# Side-chain substitutions in a minibinder against a MalT-like TPR domain

A histidine on the first helix of the target was the most distinctive feature of the binding site, offering both a flat ring for packing and nitrogen atoms for hydrogen bonding amid largely nonpolar neighbours. The target was a bacterial MalT-like TPR region domain-containing protein, and its designed partner was an 88-residue minibinder. All structures and changes in binding came from computational prediction, and none was measured in the laboratory.

Target sequence: MHPLMAHCHLGLGTLYLKMARQEQARAELSTAVELFRAMDMTFWLPQAEAALAQGDGSGSLERGSS

Starting binder sequence: SRRDREIGQMLIDFIRIKGRAGLAIVAEAKAKESPAEVRRIKRLIVNELRDQLTNLAAHYLKMGSPAIERGANEAFRIWRRIAKAILN

Predicted starting complex, target first:
Amino acid sequence: MHPLMAHCHLGLGTLYLKMARQEQARAELSTAVELFRAMDMTFWLPQAEAALAQGDGSGSLERGSS
Amino acid sequence: SRRDREIGQMLIDFIRIKGRAGLAIVAEAKAKESPAEVRRIKRLIVNELRDQLTNLAAHYLKMGSPAIERGANEAFRIWRRIAKAILN
């Protein structure tokens, strides 16, 4: 299994956050979190989770990690 | 080692994939946004891609591998080419 996909999803999601594209960011970051968890990549996972939480701040009620 | 060469190639593939995504985002912005906003988006993308590549490469460069180092150097050369294409 190749971590390339997780890194690409995290990168694109973070970029969308900086562009205020919250729905696209959420989709990409959710995928990145899922992949990092599946690969047990503890260095990268908190960064992806923090970015996902930031993208969900505009009125969504899902604020916790899951 | 084979694993080290694969990591180096991953850095290269990362910036190629993200570069293509960046060009697509710029093309979309050109259809919708003012020239000033397009310029802002171009700079944002170029800087973000460099920061992401820098952070990713820094993580793997800790392994001290010449093969990873060669892949990182090539990835940054590709980023420079992508940055020129985006900013044009």
């Amino acid at each position: 299994m190749h971590p390339l996909m997780a890194h690409c999803h995290l990168g694109l999601g973070t970029l969308y956050l900086k562009m205020a594209r919250q729905e696209q960011a959420r989709a990409e970051l959710s995928t990145a979190v899922e992949l990092f968890r599946a690969m047990d990549m503890t260095f990268w996972l908190p960064q992806a989770e923090a970015a996902l939480a930031q993208g969900d701040g505009s009125g969504s009620l899902e604020r916790g990690s899951s | 080692s084979r694993r080290d060469r694969e990591i180096g190639q991953m850095l290269i593939d990362f910036i190629r994939i993200k570069g293509r995504a960046g060009l697509a985002i710029v093309a979309e912005a050109k259809a919708k946004e003012s020239p000033a906003e397009v310029r802002r988006i171009k700079r944002l993308i170029v800087n973000e891609l460099r920061d992401q590549l820098t952070n990713l490469a820094a993580h793997y460069l800790k392994m001290g591998s010449p093969a990873i180092e060669r892949g990182a150097n090539e990835a940054f050369r590709i980023w420079r080419r992508i940055a020129k294409a985006i900013l044009n």

The starting binder met the target with two helices. On helix 1, M10, D13, F14, I17 and K18 covered the target from P3 to L12, while I25 and E28 reached further along. On helix 2, I41, L44, I45 and E48 faced target L15, K18 and M19, and Q52 hydrogen-bonded to the backbone of target G11. Binder L56, H59 and Y60 gathered around the target's histidine, H7, and its aromatic pair, F43 and W44. Each mutant was made from the running best and compared with it, beginning with this design.

## 1. F14K

The modelled interface deteriorated sharply with F14K. The phenylalanine on binder helix 1 had rested against target H7 and C8, and with lysine in its place the binder could not be positioned reliably. The likely cost was twofold: a broad packing surface was removed, and a charge was introduced where it would be poorly solvated.

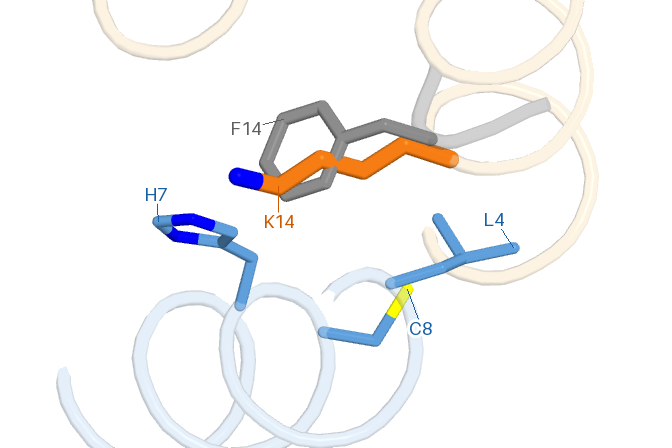
Binder mutation F14K, with the old side chain in gray, the new one in orange, and target L4, H7 and C8 in blue. Dashes in these pictures mark polar contacts in a single prediction; the text follows the consensus of the predictions, so the two can differ.

## 2. M10R

M10R was strongly disfavored by the calculation. One turn earlier on helix 1, the methionine had lain across target P3, L4 and H7. The mutant gave no dependable binding geometry. Arginine is also long and flexible, but its charged tip was probably a poor partner for proline and leucine.

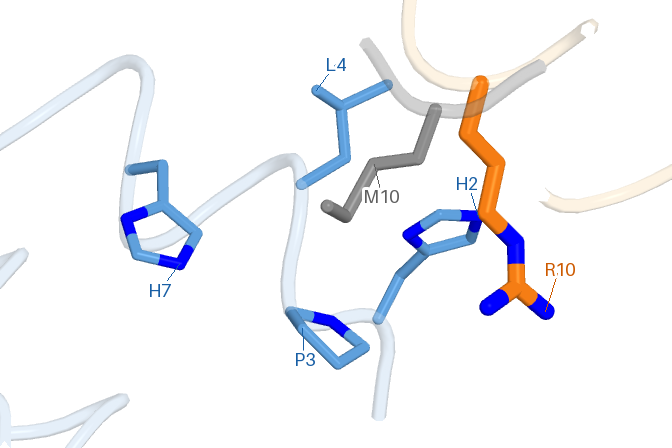
Binder mutation M10R beside target H2, P3, L4 and H7.

## 3. K18W

Predicted affinity was essentially unchanged by K18W, and the mutation was not retained. The binder's lysine, on helix 1, had touched target C8, G11 and L12, whereas tryptophan covered G11, L12 and L15. Binder A21 also came against target L12, and binder E48 lost its packing on target L15. The position thus accommodated a large ring, with gains and losses that may have cancelled.

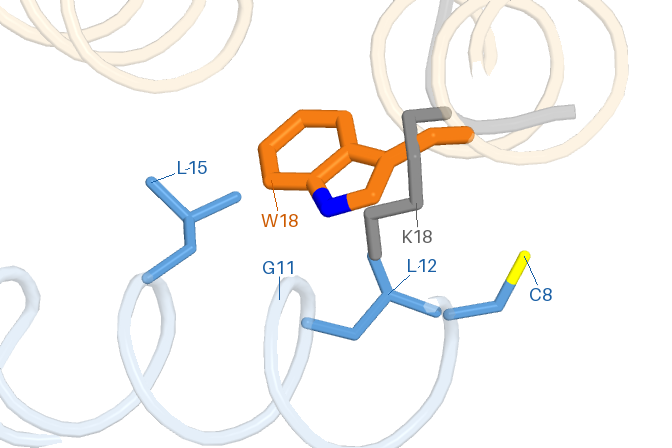
Binder mutation K18W with target C8, G11, L12 and L15.

## 4. L56F

With L56F, predicted affinity fell steeply. Leucine at this helix 2 position packed against target H7 and W44, and so did phenylalanine, so the contacts alone did not explain the result. The larger, flatter side chain may have fitted less well against the two target rings.

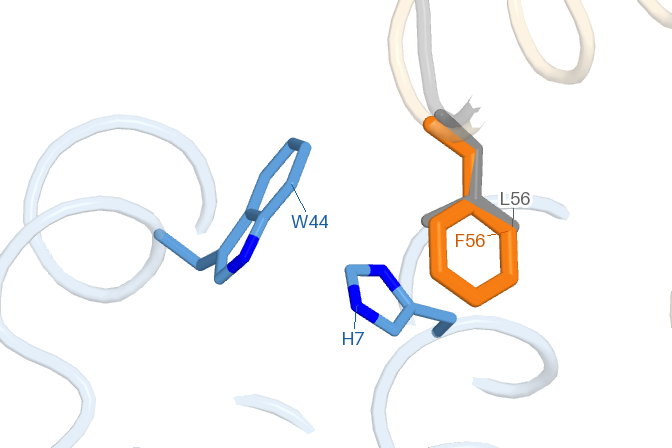
Binder mutation L56F next to target H7 and W44.

## 5. L44Y

L44Y caused a large deterioration of the modelled interface. The leucine, on helix 2, had leaned on target K18, whose side chain offers a nonpolar stem. No reliable complex emerged for the mutant, so it could only be inferred that tyrosine was too bulky for the space.

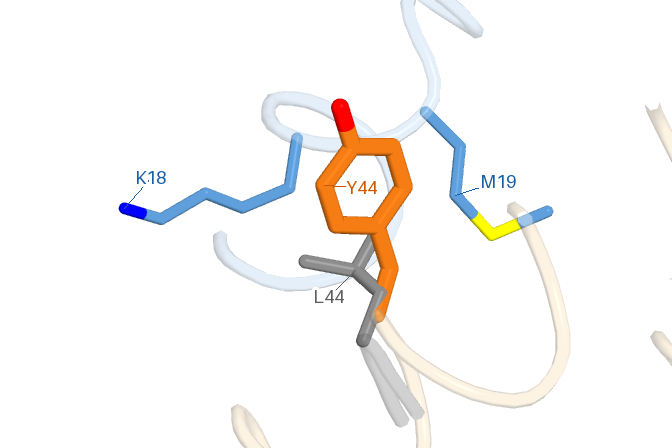
Binder mutation L44Y near target K18 and M19.

## 6. E28G+L44A

The calculation heavily disfavored E28G+L44A. Binder E28, on helix 1, had formed a salt bridge with target R21, and binder L44 had packed against target K18. With both side chains cut back, the placement of the binder became uncertain. Lost charge pairing, lost packing and glycine's tendency to weaken helices were all plausible causes, and the two mutations could not be separated.

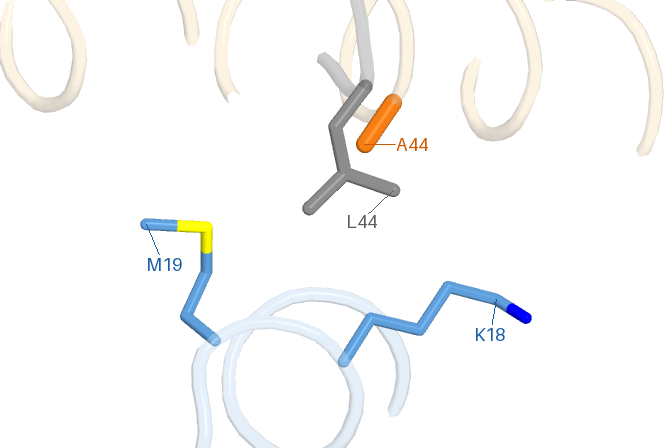
Binder mutation L44A near target K18 and M19.

## 7. I17L

I17L left the modelled interface about as good as before, and the starting design remained the running best. Both isomers packed from helix 1 against target L4 and C8. This patch appeared to accept a medium-sized aliphatic side chain regardless of where it branched.

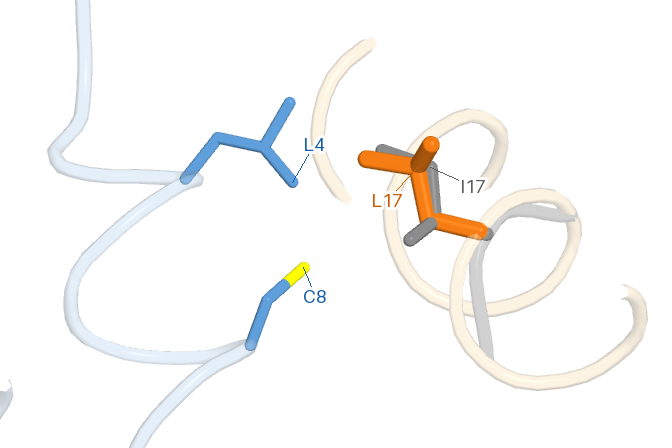
Binder mutation I17L with target L4 and C8.

## 8. M10Q

Predicted affinity fell greatly with M10Q. Where methionine had covered target P3, L4 and H7, glutamine yielded no trustworthy arrangement of the chains. Because glutamine is neutral and close to methionine in size, charge and bulk now seemed insufficient to explain the earlier arginine result. Loss of hydrophobic character fitted both mutants.

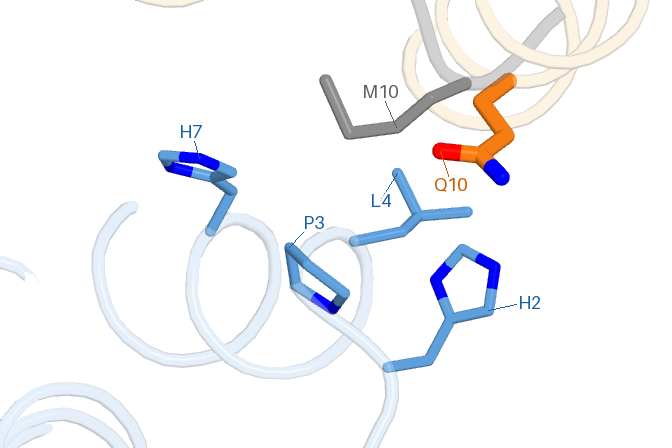
Binder mutation M10Q beside target H2, P3, L4 and H7.

## 9. F14W+A36K

The modelled interface improved with F14W+A36K, which became the running best. Tryptophan kept the phenylalanine's contacts with target H7 and C8, extended to L4, and hydrogen-bonded to the backbone of H7. Nearby, binder K18 ceased to pack on target G11. Binder position 36, on helix 2, made no persistent contact with the target as either alanine or lysine.

An indole offers a wider face than a phenyl ring and adds an NH donor, which made F14W the more plausible source of the gain. Neither mutation was tested alone, however, and both were carried forward.

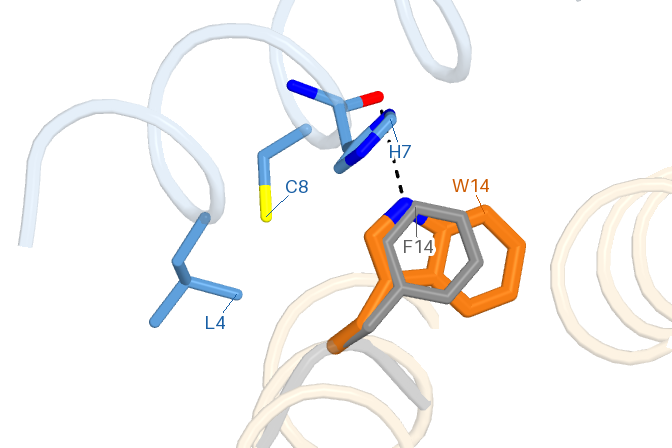
Binder mutation F14W with target L4, H7 and C8.

## 10. I45F

I45F was disfavored relative to the new running best. Isoleucine on helix 2 had packed against target L15, which the larger phenylalanine only grazed. Binder K18 also shifted toward target G11, giving up its packing on target C8 and a hydrogen bond that it made to the C8 backbone in the running best. The rigid ring probably could not occupy the space filled by the branched side chain.

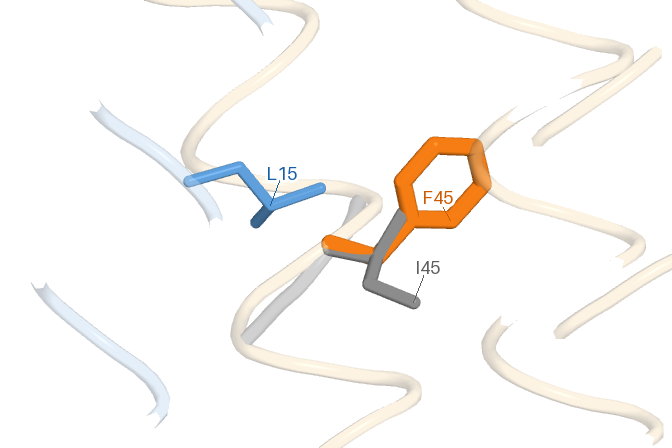
Binder mutation I45F beside target L15.

## 11. H59I

H59I produced a large fall in predicted affinity. Histidine and isoleucine both reached target F43 and W44 from helix 2, although binder K18 again lost its hydrogen bond to the target C8 backbone and gained contact with G11. The unchanged partners at position 59 did not account for so large an effect. A planar ring may have suited the aromatic pair better than a branched aliphatic group.

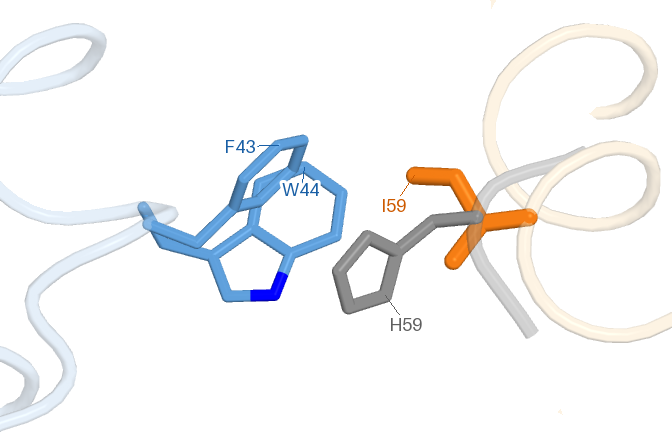
Binder mutation H59I with target F43 and W44.

## 12. Y60H

The modelled interface deteriorated with Y60H. The tyrosine on helix 2 had hydrogen-bonded to target H7, whereas histidine made no lasting contact with the target, presumably because it was too short to span the gap. New packing between binder K18 and target L12 did not make up the difference.

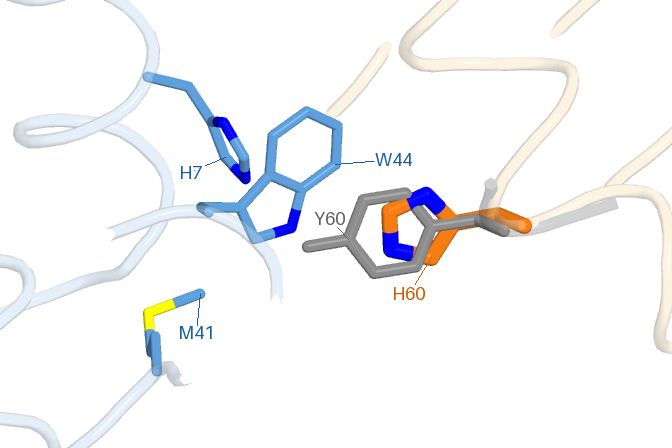
Binder mutation Y60H near target H7, M41 and W44.

## 13. I25V

I25V was strongly disfavored by the calculation. Isoleucine on helix 1 had bridged target Y16 and M19, but valine retained only M19. Binder K18 once more exchanged its hydrogen bond to the target C8 backbone for packing on G11. So large a penalty for removing one carbon suggested that reaching Y16 helped secure this end of the interface.

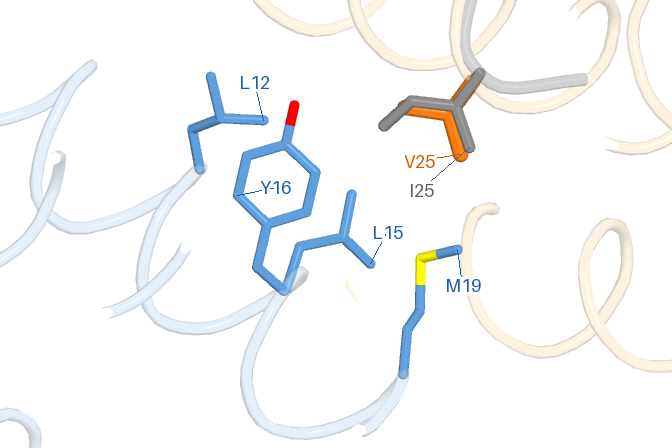
Binder mutation I25V with target L12, L15, Y16 and M19.

## 14. L56H

Predicted affinity fell sharply with L56H. The leucine had sat against target H7 and W44, and the mutant could not be placed on the target with confidence. Polarity may have contributed, but nonpolar phenylalanine had also fared badly, which pointed to a preference for leucine's aliphatic shape over either ring.

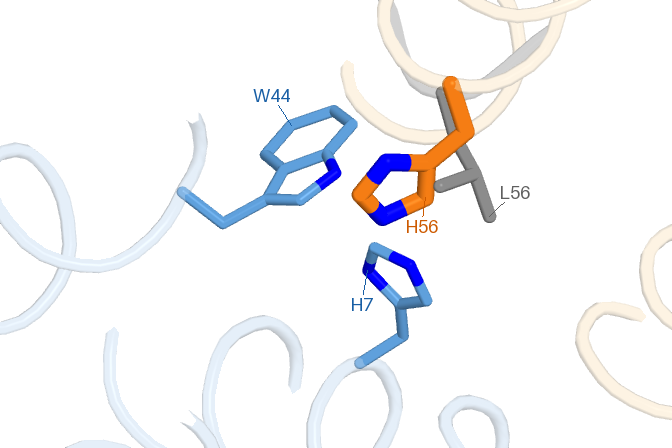
Binder mutation L56H next to target H7 and W44.

## 15. M10F+H59Y

With M10F+H59Y, the modelled interface deteriorated. Phenylalanine at binder position 10 kept contact with target L4 and H7 but lost P3, while tyrosine at position 59 preserved the packing on target F43 and W44. The hydrogen bond between binder Y60 and target H7 also disappeared. The losses lay near position 10, although this mutant alone could not establish which mutation was responsible.

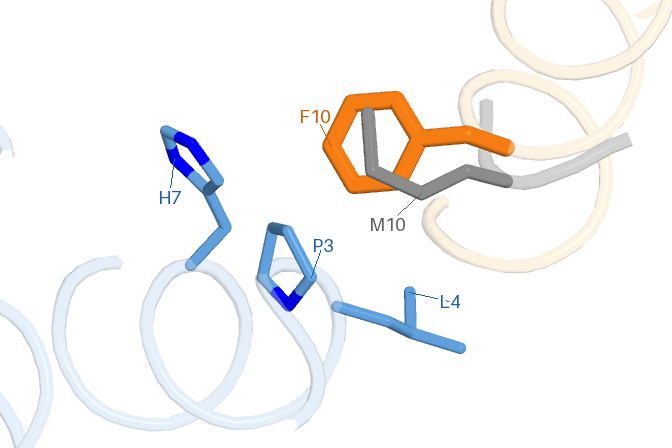
Binder mutation M10F beside target P3, L4 and H7.

## 16. H59Y

H59Y alone was favored by the calculation and joined F14W+A36K in the running best. Tyrosine touched the same target residues as histidine, F43 and W44, so the gain probably reflected a broader ring lying against the aromatic pair. That reading also fitted the poor result with isoleucine.

The comparison further identified M10F as the harmful mutation in the preceding mutant. A flexible methionine perhaps followed the surface around target P3 more closely than a rigid ring could.

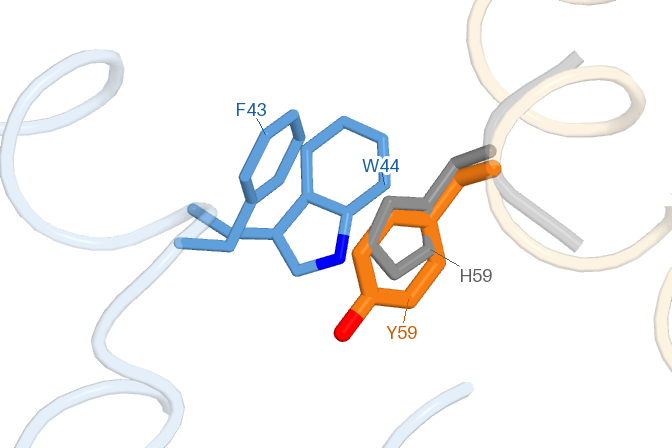
Binder mutation H59Y with target F43 and W44.

## 17. L56V+Y60K

L56V+Y60K brought a steep fall in predicted affinity. In the running best, binder L56 packed on target H7 and W44, and binder Y60 both touched H7 and hydrogen-bonded to it. No dependable complex was obtained once they were replaced. Valine is shorter than leucine and less suited to a helix, and lysine substitutes a flexible charged chain for a ring, so either mutation or both could have been responsible.

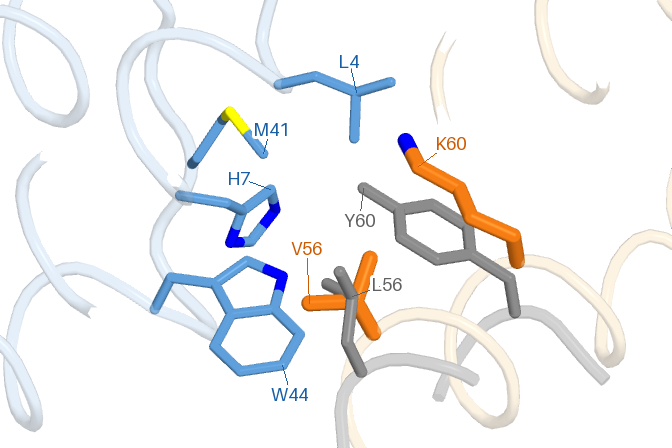
Binder mutations L56V+Y60K with target L4, H7, M41 and W44.

## 18. K18M

Predicted affinity rose with K18M, and the mutant became the running best. The binder's lysine had packed on target C8 and hydrogen-bonded to its backbone, whereas methionine lay against target G11 and L12. An uncharged chain probably suited the shallow surface beside the glycine and avoided the cost of partly burying a charge. The lysine's hydrogen bond was evidently dispensable. Hydrophobicity alone might not have sufficed, since tryptophan had brought no gain here, albeit in the starting design.

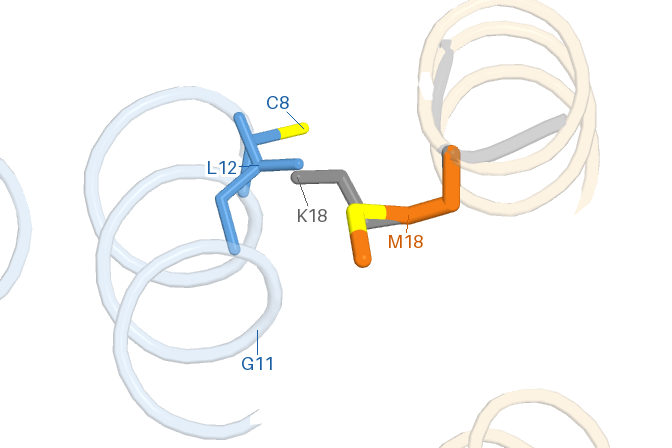
Binder mutation K18M with target C8, G11 and L12.

## The resulting design and the preferences of the site

The best design overall carried F14W+K18M+A36K+H59Y. Its interface was modelled with confidence, and the calculation favored it over the starting design by a large margin.

Final binder sequence: SRRDREIGQMLIDWIRIMGRAGLAIVAEAKAKESPKEVRRIKRLIVNELRDQLTNLAAYYLKMGSPAIERGANEAFRIWRRIAKAILN

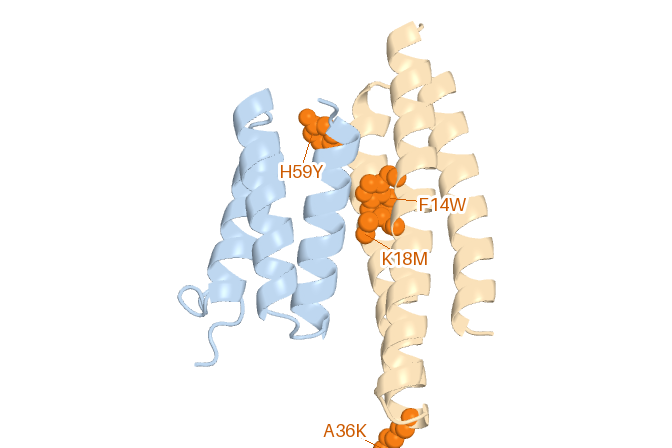
The whole final complex, with the target in pale blue, the binder in pale orange, and the side chains that differ from the start as orange spheres.

The predictions favored a binder that enclosed target H7 with closely fitted side chains. On helix 1, these were a flexible, nonpolar methionine at position 10 and an aromatic residue at 14, where tryptophan, introduced together with A36K, added a hydrogen bond to the target backbone. On helix 2, they were leucine at 56 and a tyrosine at 60 long enough to hydrogen-bond to H7. Target F43 and W44 were best matched by a ring at binder position 59, with tyrosine preferred to histidine.

Along the rest of the target helix, the calculation favored nonpolar binder side chains of moderate size: isoleucine or leucine at 17, methionine at 18 over target G11 and L12, isoleucine at 25 reaching target Y16, leucine at 44 against target K18 and M19, and isoleucine at 45 against target L15. The salt bridge from binder E48 to target K18 and the hydrogen bond from binder Q52 to target G11 were present in both the starting and final models, but neither binder residue was varied.

The changes to avoid, according to the predictions, were polar or charged residues at binder position 10, lysine at 14, rings at 44, 45 or 56, an aliphatic replacement at 59, and shorter side chains at 25 or 60. Added bulk was favored only where the binder already presented a ring to the target.